# Reading a nanobody interface with an MmcQ/YjbR family protein

The target is an MmcQ/YjbR family DNA-binding protein from an unclassified Salinibacterium: MLAPALETVLDDLPGAQPSYPFGPGTRVYKVGGRIFALCSDRGTSISLKCDPIESEGLRRAFPGITPGYHLNKQHWITVALDGNVPEDLVLELTASSYRLVFNALTRAQRAWVLANPHD

The starting binder is a nanobody (VHH): EVQLVESGGGLVQTGDSLRLSCAASGSTSSIRSSAWFRQAPGKQRELVARVGLAGLELYADFAKVRFTISRDTAKQTVYLQMSSLRPEDTAVYYCAVKVGSDYYWGQGTQVTVSS

Co-folded model of the target and the binder:
Amino acid sequence: MLAPALETVLDDLPGAQPSYPFGPGTRVYKVGGRIFALCSDRGTSISLKCDPIESEGLRRAFPGITPGYHLNKQHWITVALDGNVPEDLVLELTASSYRLVFNALTRAQRAWVLANPHD
Amino acid sequence: EVQLVESGGGLVQTGDSLRLSCAASGSTSSIRSSAWFRQAPGKQRELVARVGLAGLELYADFAKVRFTISRDTAKQTVYLQMSSLRPEDTAVYYCAVKVGSDYYWGQGTQVTVSS
Repeated sequence: MLAPALETVLDDLPGAQPSYPFGPGTRVYKVGGRIFALCSDRGTSISLKCDPIESEGLRRAFPGITPGYHLNKQHWITVALDGNVPEDLVLELTASSYRLVFNALTRAQRAWVLANPHD
Repeated sequence: EVQLVESGGGLVQTGDSLRLSCAASGSTSSIRSSAWFRQAPGKQRELVARVGLAGLELYADFAKVRFTISRDTAKQTVYLQMSSLRPEDTAVYYCAVKVGSDYYWGQGTQVTVSS
């Protein structure tokens, strides 16, 4: 179960859609059909897209941040949700992951997401 | 309940800058996100920019380079800094905030850009 603040941020992101394409153990959030967050079954970790240079710095600073478990390790991190990574940082990284994925969408996809922010 | 008042609109020339303000009052601690929309005559209302809970700023493609949304939480005010204005930016600009699943809208402020 995710912390309330993190659930609220995920719910606020335009066009963000949760699903379980790998079964009930992993909740996947997509925007424009592209994954931006994967949450572990019990809400104990979240995997997020991250700039490779920022990823390196984060992993050095926080033992709770590791290379992405199921994804391209250069562009994804996994963040432990055990309280050792500050909550504000988790929220910032979640928003940053969304922005990276949103900005990589096509112009038509971005326009569609912004026109339908609550579907 | 939240009330919104937009200000800062007016008549300007091509190339000018304007800053729009949206002051919020009432139950402002419940605001999740703030946004600017615009509606030109005969057109559908369209999103210009929004800023969300984690400070995430998103822009429509036409606004991405020339407009900046910002938020001053101490003043409960959201801004839209518009630069390099063009005649096609002429519209009524509306402030909107999201509280839970509900939207609250301002009355709008007119921006007119002459050539």

The site includes the target's helical residues T8, V9 and D12, the loop residue P14, a helical surface around A95, Y98, R99 and F102, and residues from R107 toward the C-terminus. Numbering is sequential along each chain and follows no antibody scheme.

At the start, the binder's CDR2 loop supplies most contacts. Its R50 forms a salt bridge with target D12, while L53, A54, L56 and L58 provide nonpolar packing. In the framework, L47 rests on target L114 and D61 pairs with target R107 and R110. In CDR3, Y103 lies against target H118.

Every structure and outcome here is a model's prediction, and none comes from an experiment. Mutations are always in the binder, and each candidate is built on and compared with the current lead, initially the starting design.

## 1. L58F and S101R

The candidate carrying L58F and S101R scores below the starting design. Binder L58 sits among target P14, Y98, F102 and L114, whereas S101 in CDR3 has no stable contact. The variant cannot be placed reliably. A bulkier ring may fit poorly in this version of CDR2, but the two mutations are not tested separately.

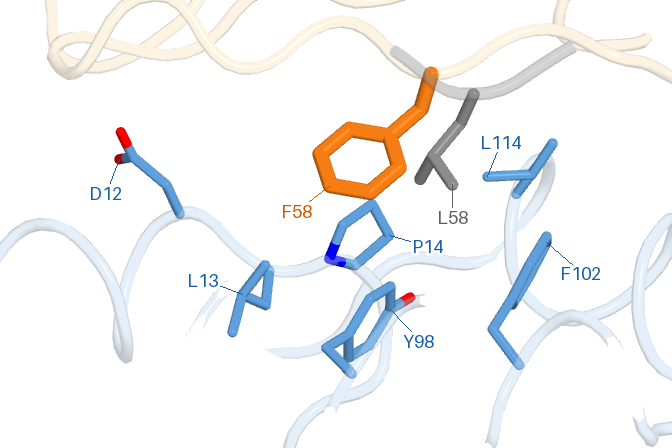
L58F is shown near target P14, Y98, F102 and L114, with the old side chain gray, the new one orange and target residues blue. These views use one predicted model apiece and draw its polar contacts as dashes; only those that persist from model to model count as bonds in the text.

## 2. V99I and S101R

With V99I and S101R, the binder outperforms the start in silico and becomes the current lead. Binder position 99 makes no lasting contact as either valine or isoleucine. The longer R101 just reaches target H118, while binder Y103 loses its packing there. These small shifts do not clearly explain the gain.

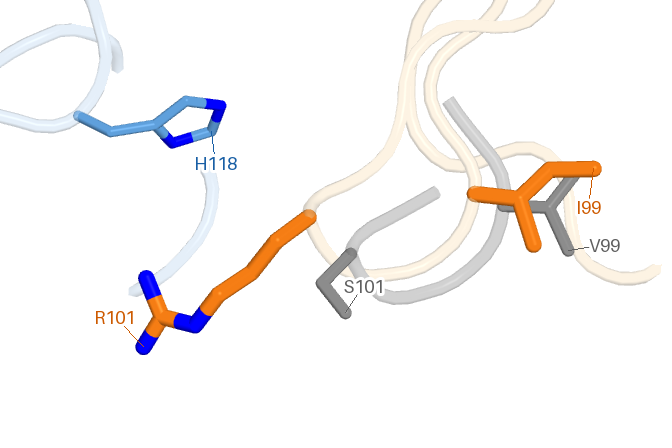
S101R and V99I are shown with target H118.

## 3. L53G and E57D

Combining L53G and E57D gives a candidate that scores far below the current lead. Binder L53 covers target T8, V9 and D12, while E57 only grazes target R99. No dependable binding geometry emerges. Glycine removes the leucine's packing surface and loosens the backbone, making it the likelier cause.

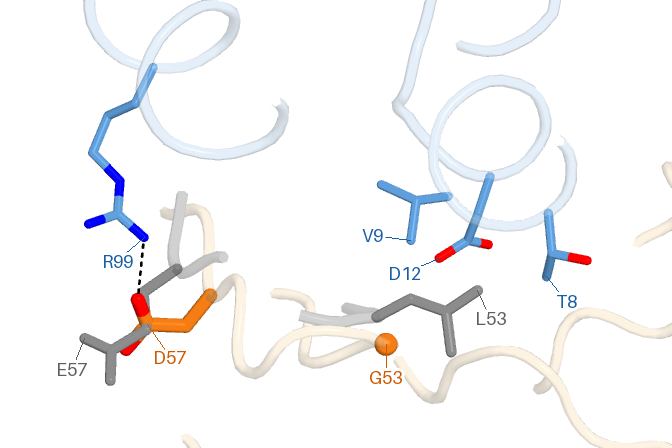
L53G and E57D appear with target T8, V9, D12 and R99.

## 4. L58F and R101S

L58F paired with the reversion R101S underperforms badly in silico. The pair alters the side chain facing target P14, Y98, F102 and L114 and removes the arginine that brushes target H118. The predicted complex is too uncertain to show which matters more.

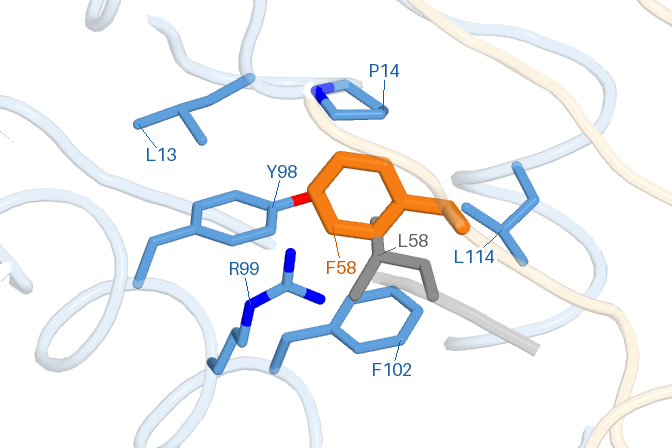
L58F is drawn among target P14, Y98, R99, F102 and L114.

## 5. R32Y, L56Y and R101L

R32Y, L56Y and R101L together score far below the current lead. Both binder arginines make only glancing contacts, but L56 nestles against target A95, Y98 and R99. A tyrosine might crowd that helix, although the variant has no trustworthy placement in which to check this.

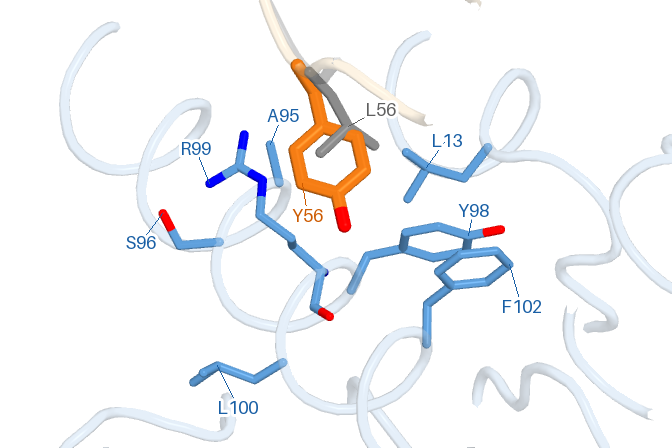
L56Y, overlaid on the earlier design's pose, is shown near target A95, Y98 and R99.

## 6. G52D, L53G and L56Q

The CDR2 mutations G52D, L53G and L56Q underperform by a wide margin in silico. The binder gives up the leucines facing target V9 and A95, and its position becomes uncertain. G52 lies close to target D12, so an aspartate there may also bring like charges together.

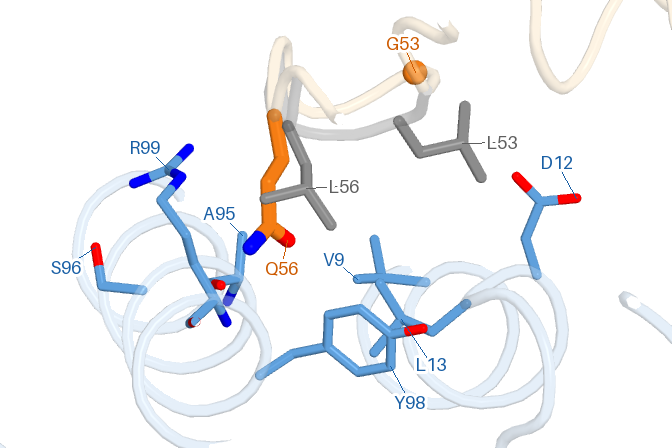
L56Q and L53G, overlaid on the earlier design's pose, appear with target V9, D12, A95, Y98 and R99.

## 7. R50K, G52L and L56Y

This candidate carries R50K, G52L and L56Y and scores far below the current lead. Binder R50 pairs with target D12 and leans on target P14. Lysine keeps the charge but lacks arginine's flat, hydrogen-bonding guanidinium group, and the other mutations add bulk nearby. Without a reliable complex, any of them could be responsible.

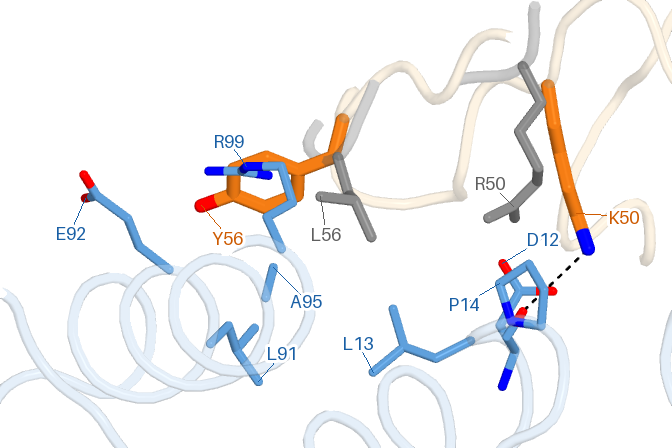
L56Y and R50K are shown with target D12, P14, A95 and R99.

## 8. A54M, G55L and L56T

A54M, G55L and L56T leave the binder scoring far below the current lead. Before mutation, A54 meets target L91, G55 skims target R99, and L56 lies along the helix at target A95. Enlarging the first two while shortening the third may distort this turn, and no convincing arrangement is predicted.

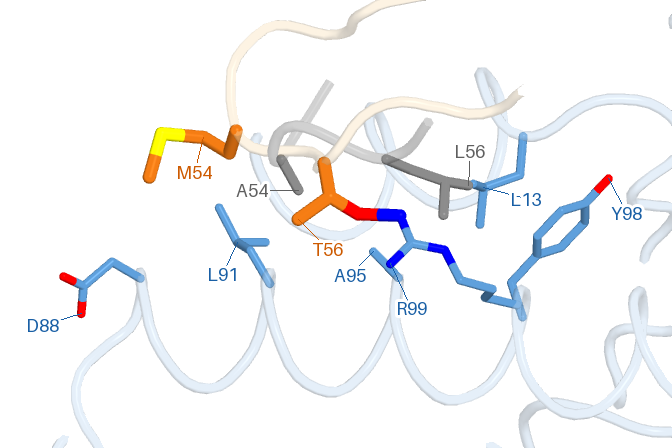
L56T and A54M are drawn beside target L91, A95, Y98 and R99.

## 9. E57T and L58F

In silico, E57T with L58F greatly underperforms the current lead. Binder E57 has only a marginal contact with target R99, whereas L58 is well embedded beside target P14 and Y98. The variant again lacks a reliable placement, suggesting that phenylalanine is hard to accommodate with these neighbours.

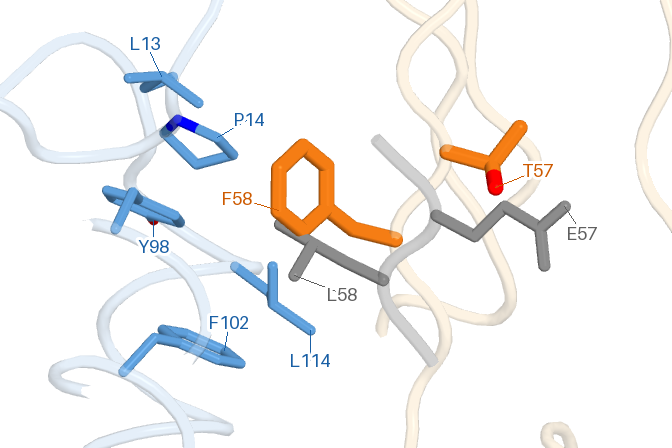
L58F and E57T appear near target P14, Y98, F102 and L114.

## 10. S33A, Y59F and Y103I

The candidate with S33A, Y59F and Y103I scores below the current lead. Binder positions 33 and 59 keep their light contacts with target D12 and L114, respectively, and binder R50 gains a hydrogen bond to the D12 backbone. However, I103 loses the tyrosine's slight contact with target P117 and H118, so an aromatic ring may be useful there.

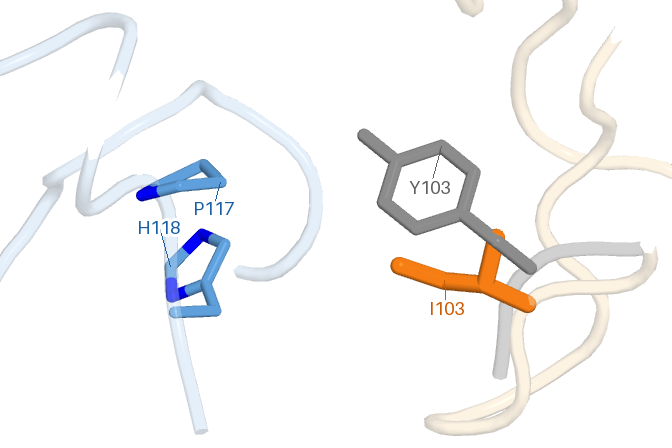
Y103I is shown with target P117 and H118.

## 11. K98R, D102T and Y103W

The CDR3 mutations K98R, D102T and Y103W score far above the current lead, and all are carried forward. Binder K98 only brushes target D12 and H118. Its replacement, R98, forms a salt bridge with target D12, hydrogen bonds to the backbone of target D11 and rests against target D119. W103 packs against target P117, while binder position 102 remains without a steady contact.

Elsewhere, binder R32 gains packing on target T8, S33 hydrogen bonds to target D12, and R50 bonds to that residue's backbone. Arginine's ability to engage several acceptors and tryptophan's broad face against proline plausibly both help, though neither is isolated.

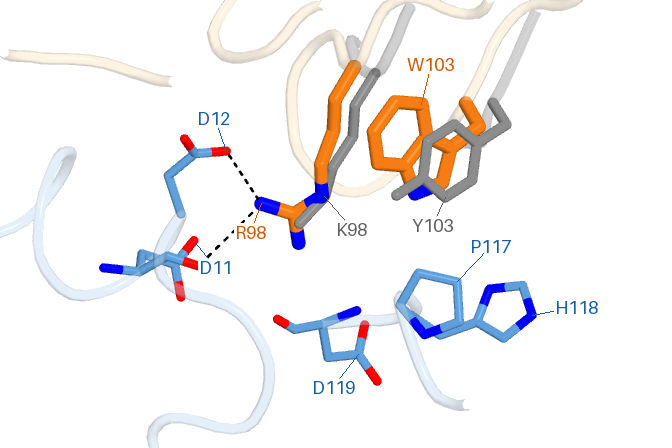
K98R and Y103W are drawn with target D11, D12, P117, H118 and D119.

## 12. S33A, G52D and R98N

Introducing S33A, G52D and R98N makes the binder underperform severely in silico. Alanine lacks the hydroxyl that bonds to target D12, asparagine cannot keep the salt bridge, and aspartate adds negative charge nearby. All could undermine recognition of D12, consistent with the absence of a well-defined complex.

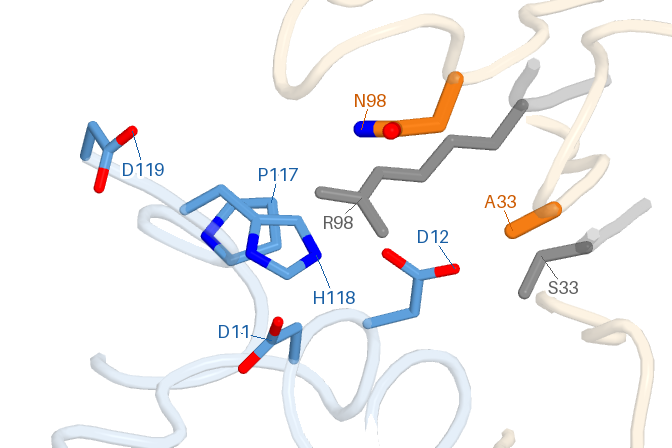
R98N and S33A appear with target D11, D12, H118 and D119.

## 13. R32I, S33T and L53N

R32I, S33T and L53N score far below the current lead. In the lead, CDR1 residue R32 lies against target T8 and D12 and pairs with target D11, while binder S33 and L53 engage the same helix. The variant cannot be positioned with confidence. Polar asparagine may replace leucine poorly, and threonine's branch may disturb the serine's bonding geometry.

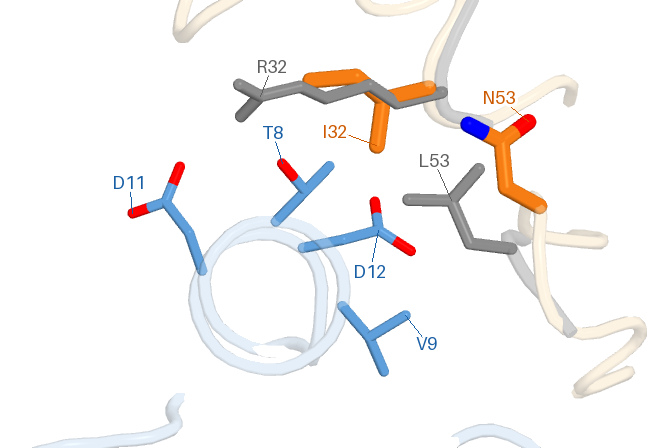
R32I and L53N are shown beside target T8, V9, D11 and D12.

## 14. R32G, G52V and L58F

Combining R32G, G52V and L58F gives a candidate that outperforms the current lead in silico and replaces it. V52 adds packing against target P14. F58 keeps the leucine's partners and also reaches target R99. G32 gives up the arginine's packing and salt bridge, but the backbones of binder S33 and L53 now hydrogen bond to target D12. Binder A54 loses target L91, and D61 loses target R110.

L58F has previously appeared only in losing candidates. Valine at 52 or glycine at 32 may let the loops settle so that the ring fits, but the gain belongs to the combination.

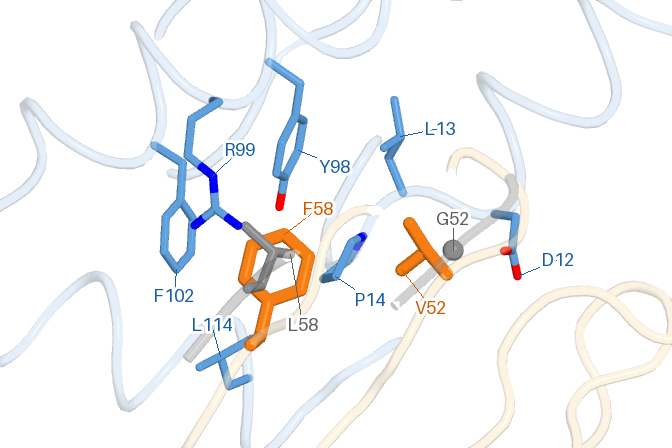
L58F and G52V are drawn among target D12, P14, Y98, R99, F102 and L114.

## 15. F58Y and R101S

With F58Y and R101S, the binder scores far below the current lead. Tyrosine adds a hydroxyl where F58 meets the largely nonpolar patch around target P14 and F102, and burying an unpaired hydroxyl is costly. Serine also removes R101, which by now packs against target H118. Either could explain why no reliable complex is predicted.

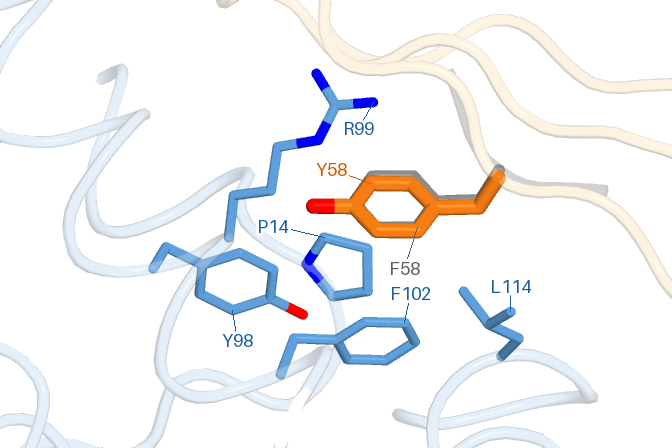
F58Y is shown with target P14, Y98, R99, F102 and L114.

## 16. V52T, L53Q and F58L

V52T, L53Q and F58L strongly underperform in silico. T52 only skims target P14, where valine packs. Q53 keeps its backbone hydrogen bond to target D12 but loses the leucine's packing, and L58 lacks the ring's contacts with target R99 and L114. Binder L56 also loses target A95. Although D61 regains its salt bridge with target R110, that apparently cannot offset so much lost nonpolar contact.

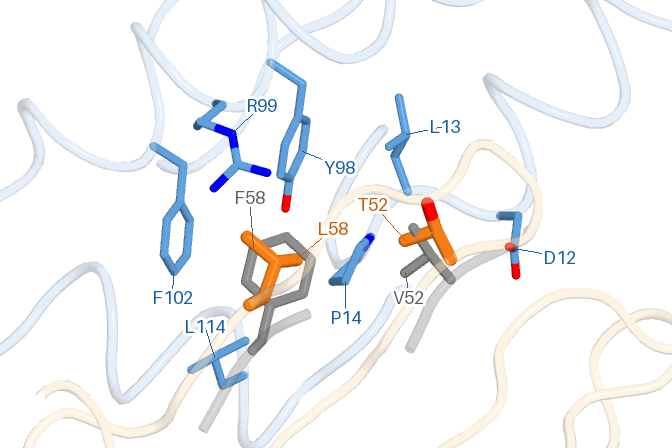
F58L and V52T appear with target D12, P14, Y98, R99, F102 and L114.

## 17. S33R and R98H

The pair S33R and R98H scores far below the current lead. Binder S33 hydrogen bonds to target D12 through both backbone and side chain, while R98 links target D11, D12 and H118. The variant's placement is uncertain. Arginine is probably too large at 33, and the shorter, mostly neutral histidine is unlikely to sustain the salt bridge.

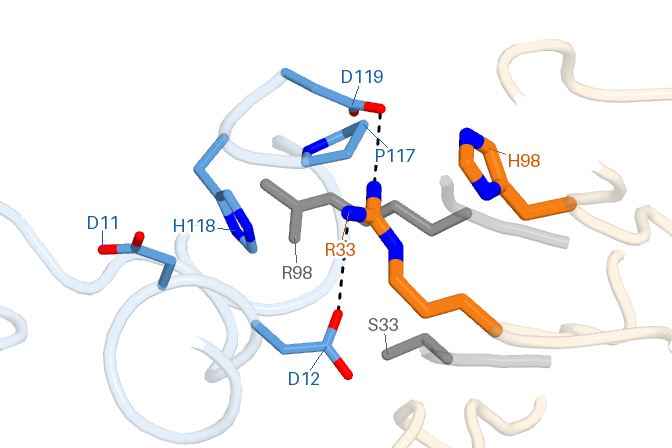
S33R and R98H are drawn near target D11, D12 and H118.

## 18. F58Y and R98Y

F58Y with R98Y underperforms heavily in silico. The extra hydroxyl again faces the patch around target P14, and binder position 98 loses the positive charge that complements target D12. Both are plausible liabilities, but there is no dependable structure to help separate them.

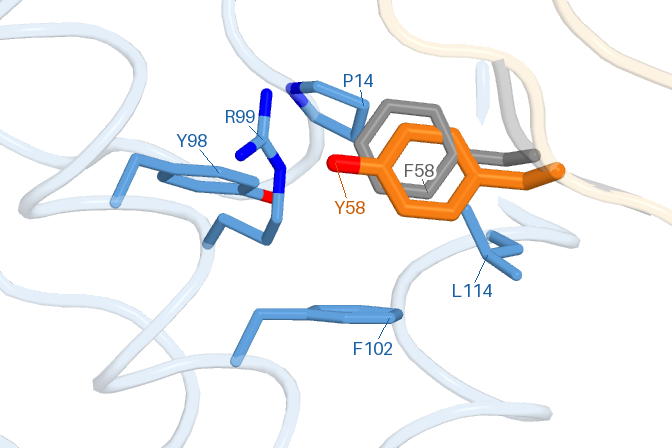
F58Y appears among target P14, Y98, R99, F102 and L114.

## The resulting design and what the target favors

The best design overall is candidate 14: EVQLVESGGGLVQTGDSLRLSCAASGSTSSIGSSAWFRQAPGKQRELVARVVLAGLEFYADFAKVRFTISRDTAKQTVYLQMSSLRPEDTAVYYCAVRIGRTWYWGQGTQVTVSS

It carries R32G, G52V, L58F, K98R, V99I, S101R, D102T and Y103W. It scores far above the start, and its interface is predicted with confidence.

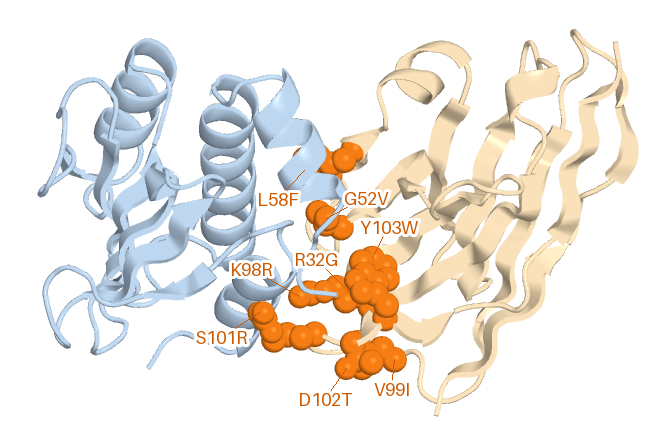
The whole final complex is shown with the target pale blue, the binder pale orange and side chains that differ from the start as orange spheres.

The predictions favor a binder that surrounds target D12 with hydrogen bond donors and positive charge. A small serine at binder position 33 and arginines at 50 and 98 fill that role, helped by the backbone of L53. They also favor a nonpolar CDR2 face: V52 on target P14, L53 on target T8 and V9, L56 on target A95, and F58 among target P14, Y98, R99, F102 and L114. Phenylalanine at 58 is favored only in the company of G32 and V52, on a lead with the remodelled CDR3.

Around this core, the modelled interface uses a broad aromatic at binder 103, which rests on target P117 and hydrogen bonds to target D119, and an arginine at 101 against target H118. Framework L47 and D61 retain contacts with target L114 and R107, respectively.

The predictions disfavor candidates with glycine or polar residues at binder 53, replacements for L56, aspartate at 52, tyrosine at 58, or the loss of S33 or R98. Because these mutations all come in combinations, each is a likely liability whose individual cost remains unknown.